# Antibody substitutions against L-rhamnose mutarotase

The target was L-rhamnose mutarotase from an Acidobacteriota bacterium, an enzyme that interconverts the α and β forms of the sugar L-rhamnose. The site was a largely helical surface with both hydrophobic and charged side chains, and the binder was an antibody Fv made of VH and VL chains.

Target sequence, which may be one domain of the protein: MRQAFILTIRPGMEERYRETHRAVWPELIVEASRAGIRNHSSFVNGRTVFVYVEADNIDEANEKLMQVPIKLRWNKFMEDILEPGSTPLEEVFHMD

Starting binder: VH: QVQLLESGAVLARPGTSVKISCKASGFDFTKFLMHWVKQRPGQGLEWIGGNYLGNGMTMYDPKFQGRVTITADTSTSTVFMELSSLRSEDTAVYYCARSDYLGLDYWGQGTLVTVSS VL: DIQMTQSPSSLSASVGDRVTITCKASQDIVELLSWYQQKPEKAPKSLIYYADELRDGVPSRFSGSGSGTDYTLTISSLQPEDFATYYCLQSMSLPATFGGGTKVEIK

Computed backbone of the complex, before any changes:
Amino acid sequence: MRQAFILTIRPGMEERYRETHRAVWPELIVEASRAGIRNHSSFVNGRTVFVYVEADNIDEANEKLMQVPIKLRWNKFMEDILEPGSTPLEEVFHMD
Amino acid sequence: QVQLLESGAVLARPGTSVKISCKASGFDFTKFLMHWVKQRPGQGLEWIGGNYLGNGMTMYDPKFQGRVTITADTSTSTVFMELSSLRSEDTAVYYCARSDYLGLDYWGQGTLVTVSS
Amino acid sequence: DIQMTQSPSSLSASVGDRVTITCKASQDIVELLSWYQQKPEKAPKSLIYYADELRDGVPSRFSGSGSGTDYTLTISSLQPEDFATYYCLQSMSLPATFGGGTKVEIK
Repeated sequence: MRQAFILTIRPGMEERYRETHRAVWPELIVEASRAGIRNHSSFVNGRTVFVYVEADNIDEANEKLMQVPIKLRWNKFMEDILEPGSTPLEEVFHMD
Repeated sequence: QVQLLESGAVLARPGTSVKISCKASGFDFTKFLMHWVKQRPGQGLEWIGGNYLGNGMTMYDPKFQGRVTITADTSTSTVFMELSSLRSEDTAVYYCARSDYLGLDYWGQGTLVTVSS
Repeated sequence: DIQMTQSPSSLSASVGDRVTITCKASQDIVELLSWYQQKPEKAPKSLIYYADELRDGVPSRFSGSGSGTDYTLTISSLQPEDFATYYCLQSMSLPATFGGGTKVEIK
């Protein structure tokens, strides 16, 4: 399954977002993979972030990951960088 | 029970290579970040690198990149660290360790590598 | 690289003393810090992760605290088996980095 959504960076935090994502915490990457997340990419233009994620079951993977302490610490860490909320995107084309 | 069993001590000459093994038992090592840590005689701990087979991630401290290669064999549940172009300052105990969250919760017994001419 | 400055490098103490060891990070590590105990010729043993979470089986006289750049390991009442070298480790950013160690010796 594939999922995409948009996040918004808080004004003035554009470089901070890039800095934190050039060095995502290694154990967060491991825990995301253990939860079933594959192919997580973030693309940035200005204050707009496009996120793309793959998993066999997106809802199940997200549910597992939200029970992992390092993910909760990451989410709190990002509160000063990202505006709350996300905008879901509809998949309109896919090619293997 | 979780165990990490490292290969035996090595006496090596300068300029050669050594490959140390770390056999994991009691857990699926492909689900954990595995680390290598160096300790010179009478000195502190130094992180070398690690790998996570779940997504194929391999990481090195830049100070060791180019001389250290970390690999694994899933059929034997074994992680390897190869150190090339050995020098006298490579004389150390080399530990493998497992990550649990952010802690290195289980450690191998250490492999002494002695580099002498 | 994130540097971890651990102090003191050594200390002498008596059984029953309260011991405090500090680690300072060169930047905010968001409590992604662990503490280890190492006895001579032995592998390190994990004591604390996430700055203040005690590993199962570690005695309650050990505690961790801190935030941002400043972290502390405390032994509330030193026991004979606590004479060892202690290390902190940050694993927020690669390369992961250890503090220089604190040797706790018998006075």

Residues are numbered sequentially along each chain, not by an antibody convention. All structures and effects described here came from computation, and none was measured in an experiment.

In the starting model, VH lay against the target helix carrying Glu27, Ile29, Val30 and Ser33. VL covered the target's Trp25, in a loop, and the adjacent Pro26, along with a second helical stretch carrying Pro69, Ile70, Arg73 and Phe77. Each variant added a single substitution to the best design so far, called the current lead, and was compared with it.

## VH G54D

The predicted effect of G54D, in CDR-H2, was strongly negative. VH Gly54 had only grazed the target's Ser33, yet with aspartate there, no reliable pose emerged. Glycine takes little room and allows backbone angles that other residues disfavor, so aspartate may have crowded the helix, distorted the loop or brought an unpaired charge to the interface. The starting design remained the current lead.

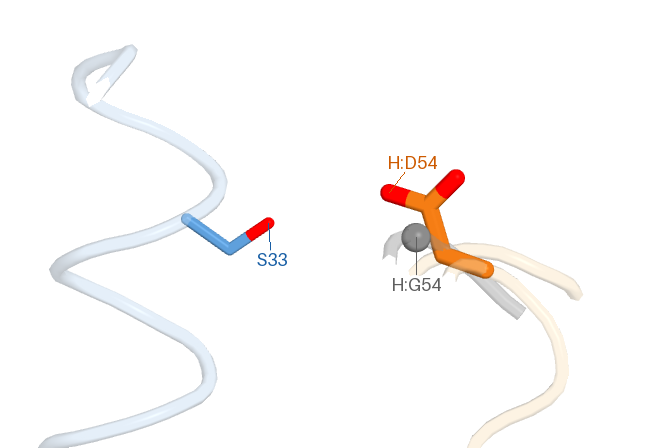
VH G54D beside the target's Ser33, with the old side chain in gray, the new one in orange and target residues in blue. In every panel, a dashed line is a polar contact in that particular model; a bond that most other predictions lack is treated as absent in the text.

## VL L32Y

L32Y, in CDR-L1, was predicted to be very damaging. VL Leu32 had rested against the target's Trp25, a natural pairing of an aliphatic side chain with a broad indole ring. The tyrosine variant could not be placed on the target with confidence, perhaps because a longer, rigid ring did not fit the space. It was discarded.

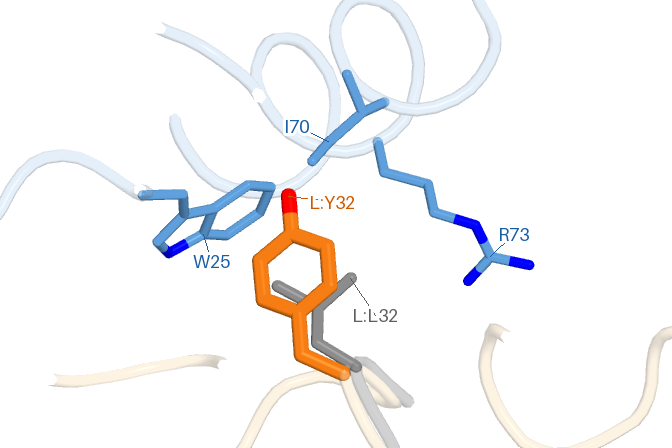
VL L32Y, with the variant laid onto the earlier design's pose, near the target's Trp25, Ile70 and Arg73.

## VL S91F

In CDR-L3, S91F was predicted to be helpful. VL Ser91 had scarcely reached the target's Pro26, whereas phenylalanine packed against both Pro26 and Glu27. Aromatic rings sit well against proline, and this one probably filled space that serine had left open. The variant became the current lead.

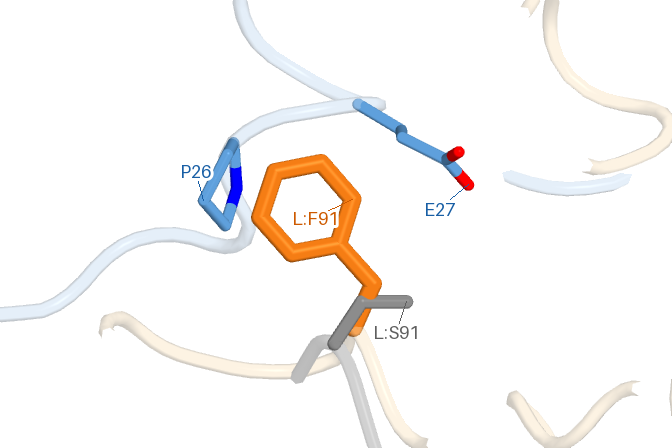
VL S91F with the target's Pro26 and Glu27.

## VH Y52T

Making Y52T in CDR-H2 had a large negative predicted effect. In the current lead, VH Tyr52 lay across the target's Val30, Ser33 and Arg34, and its replacement left the binder without a dependable pose. Threonine also has a hydroxyl, but it is much shorter and presumably could not span this part of the helix. Tyrosine was kept.

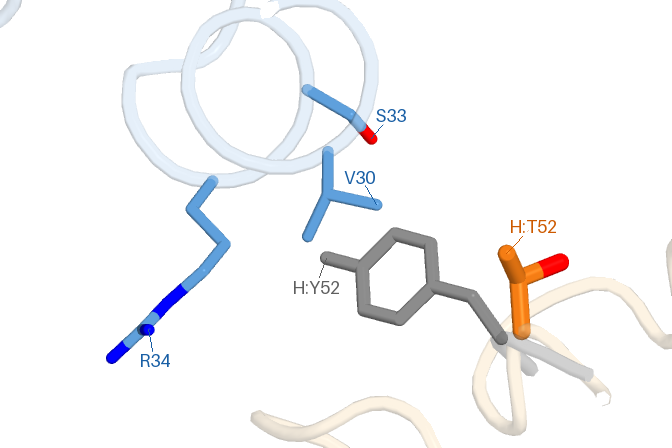
VH Y52T, with the variant laid onto the earlier design's pose, near the target's Val30, Ser33 and Arg34.

## VH Y101M

Y101M, in CDR-H3, was predicted to be advantageous. VH Tyr101 had packed against the target's Glu31 and Pro69, while methionine made no consistent contact with the target. The contacts therefore did not explain the gain, although a flexible side chain may have let the loop settle more easily. Met101 joined VL Phe91 in the current lead.

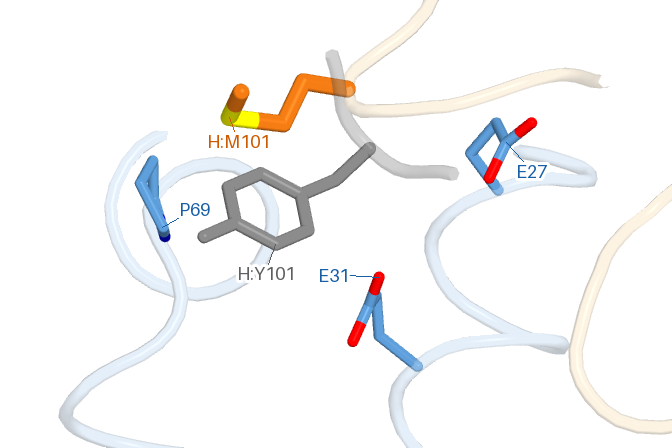
VH Y101M with the target's Glu27, Glu31 and Pro69.

## VL L32V

The CDR-L1 substitution L32V was predicted to be severely harmful. Valine still met the target's Trp25, as leucine had, and VH Met59 even gained a contact with the target's Pro26, so the contacts alone did not account for the loss. Since both a larger and a smaller residue had fared badly, the position seemed to need leucine's particular size and shape. The current lead was unchanged.

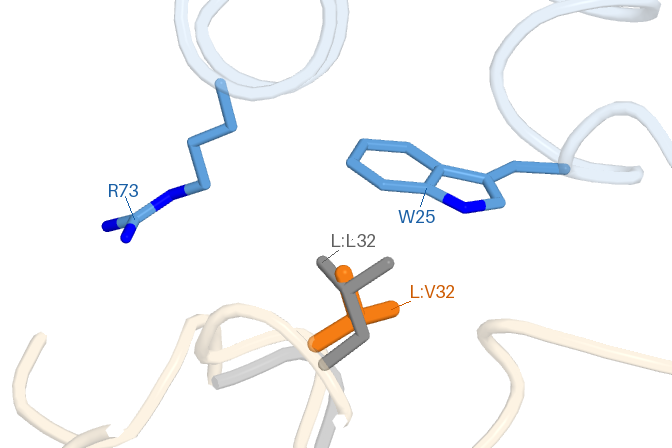
VL L32V with the target's Trp25 and Arg73.

## VH F32Y

F32Y, in CDR-H1, was predicted to be harmless, with no clear gain. VH Phe32 had only brushed the target's Arg34, and tyrosine packed against it more fully. Either ring can lie alongside an arginine, which may be why the added hydroxyl mattered so little. The substitution was not carried forward.

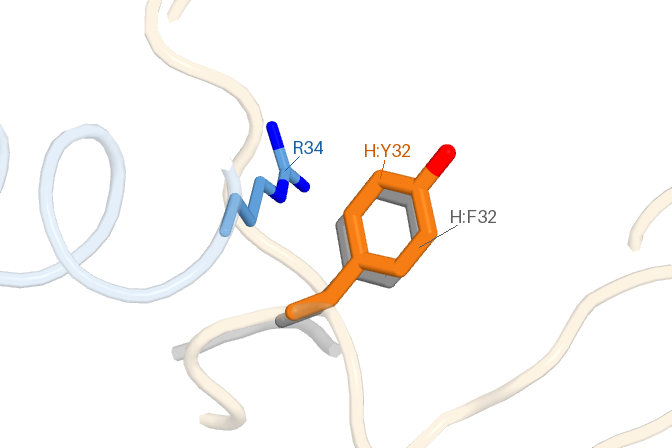
VH F32Y with the target's Arg34.

## VH F32P

For F32P, at the same position, the predicted effect was sharply negative. Although the contact between VH Phe32 and the target's Arg34 had been light, the proline variant had no trustworthy pose. Proline removes both the aromatic ring and the backbone amide hydrogen, and it restricts the backbone, so it may have misshaped CDR-H1 in a way that tyrosine did not. Phenylalanine stayed.

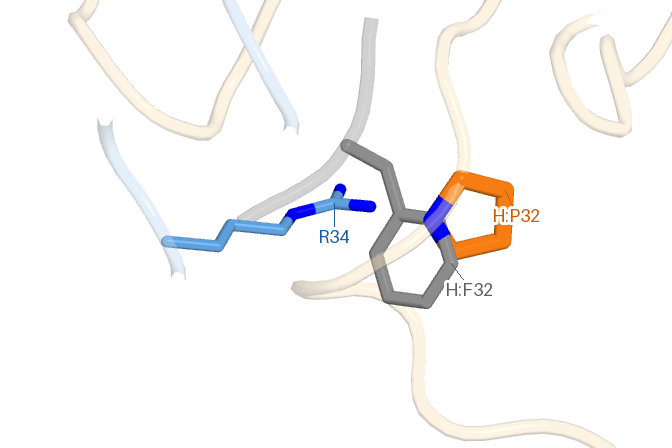
VH F32P with the target's Arg34.

## VH Y52G

Y52G, in CDR-H2, was predicted to be highly damaging. VH Tyr52 had packed on the target's Val30 and Ser33 and hydrogen-bonded to Ser33, whereas glycine made only glancing contact with Val30 and Arg34.

The interface also rearranged. The backbone of VH Thr30 formed a hydrogen bond with the target's Arg34, VH Asn55 packed on that arginine, and VH His35 hydrogen-bonded to the target's Glu27. Meanwhile, VL Tyr50 lost its contact with the target's Pro69. The new interactions apparently could not make up for the missing tyrosine, and the variant was dropped.

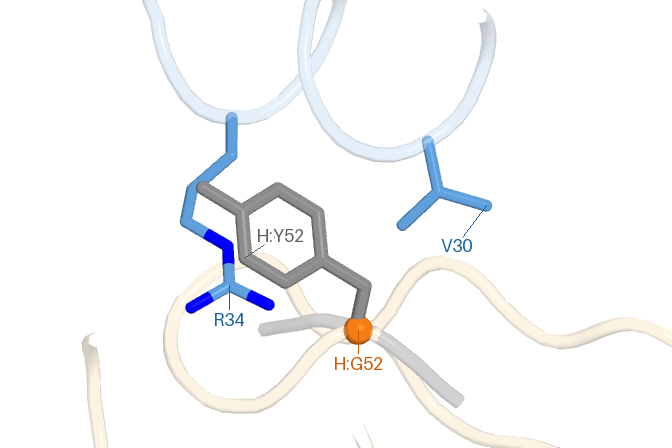
VH Y52G, with the old binder laid onto the new pose, near the target's Val30 and Arg34.

## VH L102S

The predicted effect of L102S, in CDR-H3, was positive. VH Leu102 had packed on the target's Glu27 and Ile70 in the starting model, but in the current lead it only skimmed Glu27. Serine touched both lightly, and elsewhere VH Met57 regained its contact with the target's Ile29. A small polar residue may have been a better neighbor for the glutamate, or may have let VH settle against the helix. This variant took over as the current lead.

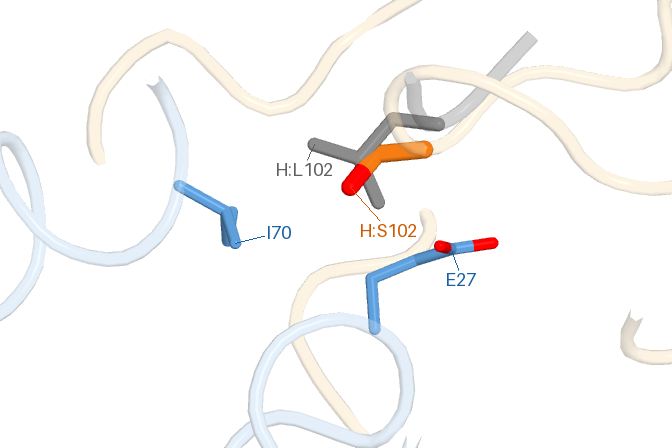
VH L102S with the target's Glu27 and Ile70.

## VH Y52I

Y52I, in CDR-H2, was predicted to be very harmful. Isoleucine preserved the packing of VH Tyr52 on the target's Val30, but lost both the packing and the hydrogen bond at Ser33. Together with threonine and glycine, it suggested that the position needed a long aromatic side chain able to reach Ser33. No variant separated the role of the ring from that of its hydroxyl. Tyrosine was again retained.

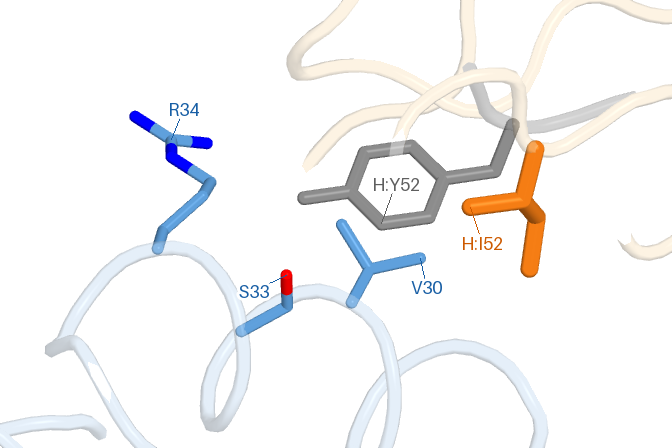
VH Y52I with the target's Val30, Ser33 and Arg34.

## VL S93A

In CDR-L3, S93A was predicted to be tolerated, leaving the design about level. VL Ser93 had been at the fringe of the target's Pro26, and alanine had no stable target contact. The hydroxyl apparently contributed little, and the current lead stayed as it was.

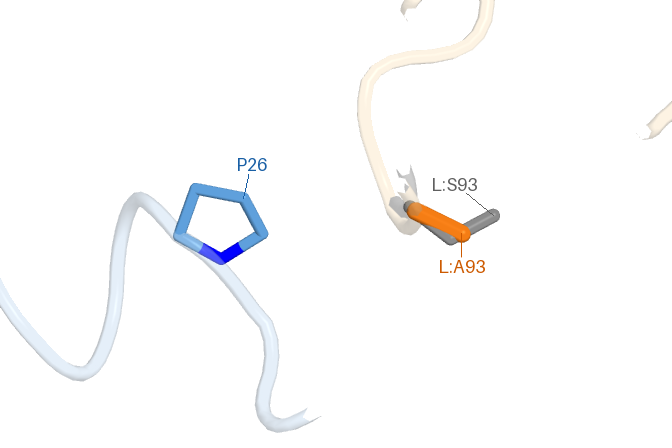
VL S93A with the target's Pro26.

## VL M92K

The predicted effect of M92K, also in CDR-L3, was neutral. Like VL Met92, lysine packed on the target's Trp25, although VH Met57 lost its contact with the target's Ile29. Lysine's hydrocarbon stem can plausibly stand in for methionine against an indole ring while its charged tip stays near water. With no advantage, it was not adopted.

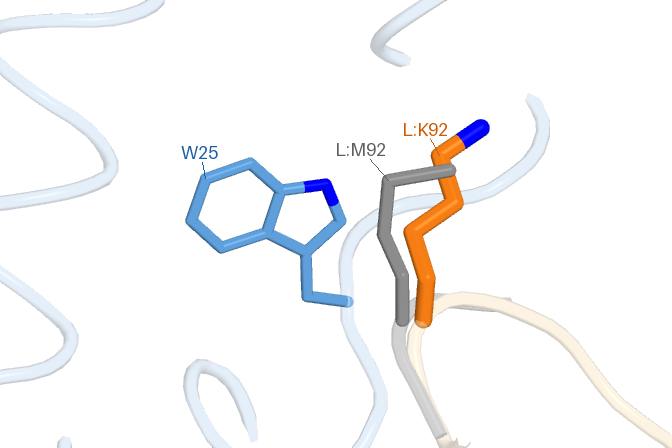
VL M92K with the target's Trp25.

## VL L32H

L32H, in CDR-L1, was predicted to be harmful, though less so than tyrosine or valine had been. In the current lead, VL Leu32 bridged the target's Trp25 and Ile70, while histidine kept only Trp25. Histidine is fairly close to leucine in size but flat and polar, which fitted the idea that this space favored a hydrophobic side chain of leucine's shape. Leucine was kept.

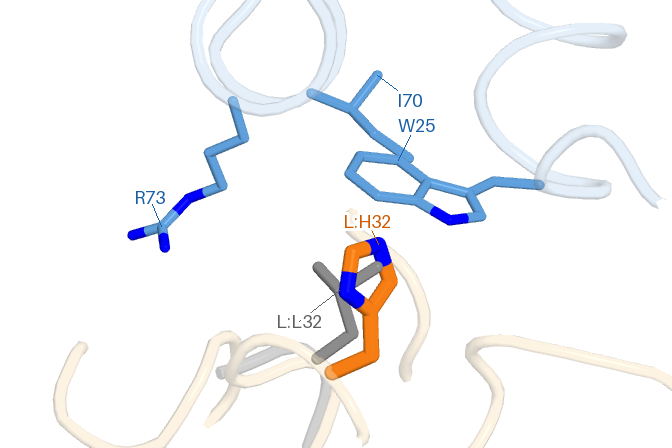
VL L32H with the target's Trp25, Ile70 and Arg73.

## VH L33I

L33I, in CDR-H1, was predicted to be harmless but no more than that. VH Leu33 had packed on the target's Val30, and isoleucine reached both Val30 and Pro26. VH Asp100 also gained a salt bridge with the target's Arg34. These additions brought no net benefit, for reasons the contacts did not reveal, and the current lead was retained.

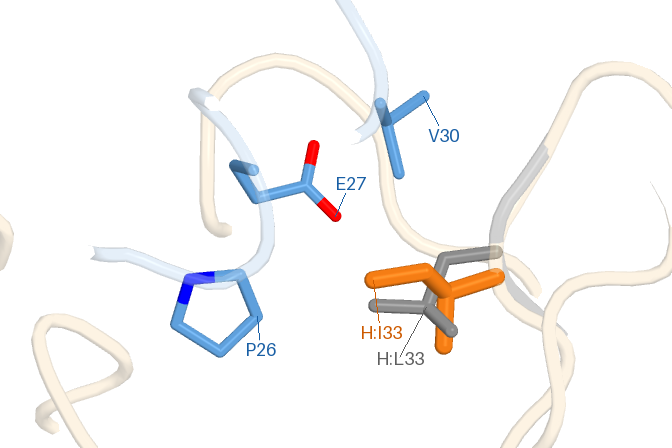
VH L33I with the target's Pro26, Glu27 and Val30.

## The final design

The best design carried VL S91F, VH Y101M and VH L102S. It was predicted to be a large improvement on the start, and its interface was modelled with confidence.

Final sequence: VH: QVQLLESGAVLARPGTSVKISCKASGFDFTKFLMHWVKQRPGQGLEWIGGNYLGNGMTMYDPKFQGRVTITADTSTSTVFMELSSLRSEDTAVYYCARSDMSGLDYWGQGTLVTVSS VL: DIQMTQSPSSLSASVGDRVTITCKASQDIVELLSWYQQKPEKAPKSLIYYADELRDGVPSRFSGSGSGTDYTLTISSLQPEDFATYYCLQFMSLPATFGGGTKVEIK

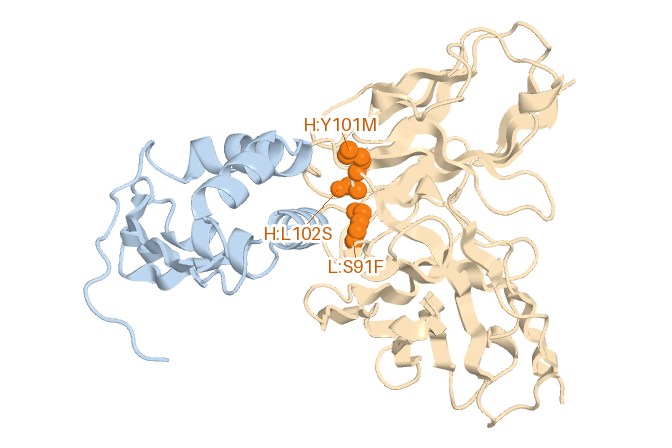
The whole final complex, with the target in pale blue, the binder in pale orange and the side chains that differ from the start as orange spheres.

## What the target wanted from a binder

Around the target's Trp25 and Pro26, the predictions favored closely fitted hydrophobic side chains. VL Leu32 joined Trp25 to Ile70, VL Val30 joined Trp25 to Phe77, and VL Phe91 and Leu94 covered Pro26. Position 91 did better with an aromatic ring than with serine, while VL position 92 accepted either methionine or lysine against Trp25.

Along the neighboring helix, the predictions favored tyrosine at VH position 52, packing on the target's Val30 and hydrogen-bonding to Ser33. They allowed leucine or isoleucine at VH position 33 against Val30, and phenylalanine or tyrosine at VH position 32 beside Arg34. In CDR-H3, they preferred methionine at 101 and serine at 102 to the bulkier originals, although neither made firm target contacts.

Other contacts in the final model were never tested by substitution. VH Ser99 hydrogen-bonded to the target's Glu27, and the backbone of VH Lys31 to Arg34. VH Met57 packed on Ile29, and VL Tyr50 on Pro69 and Arg73.

The predictions argued against shortening VH Tyr52, replacing VL Leu32 with a smaller, larger or more polar residue, and putting aspartate at VH position 54 or proline at VH position 32. They favored a good fit over added contacts for their own sake, and showed that even a residue that scarcely met the target could be costly to change.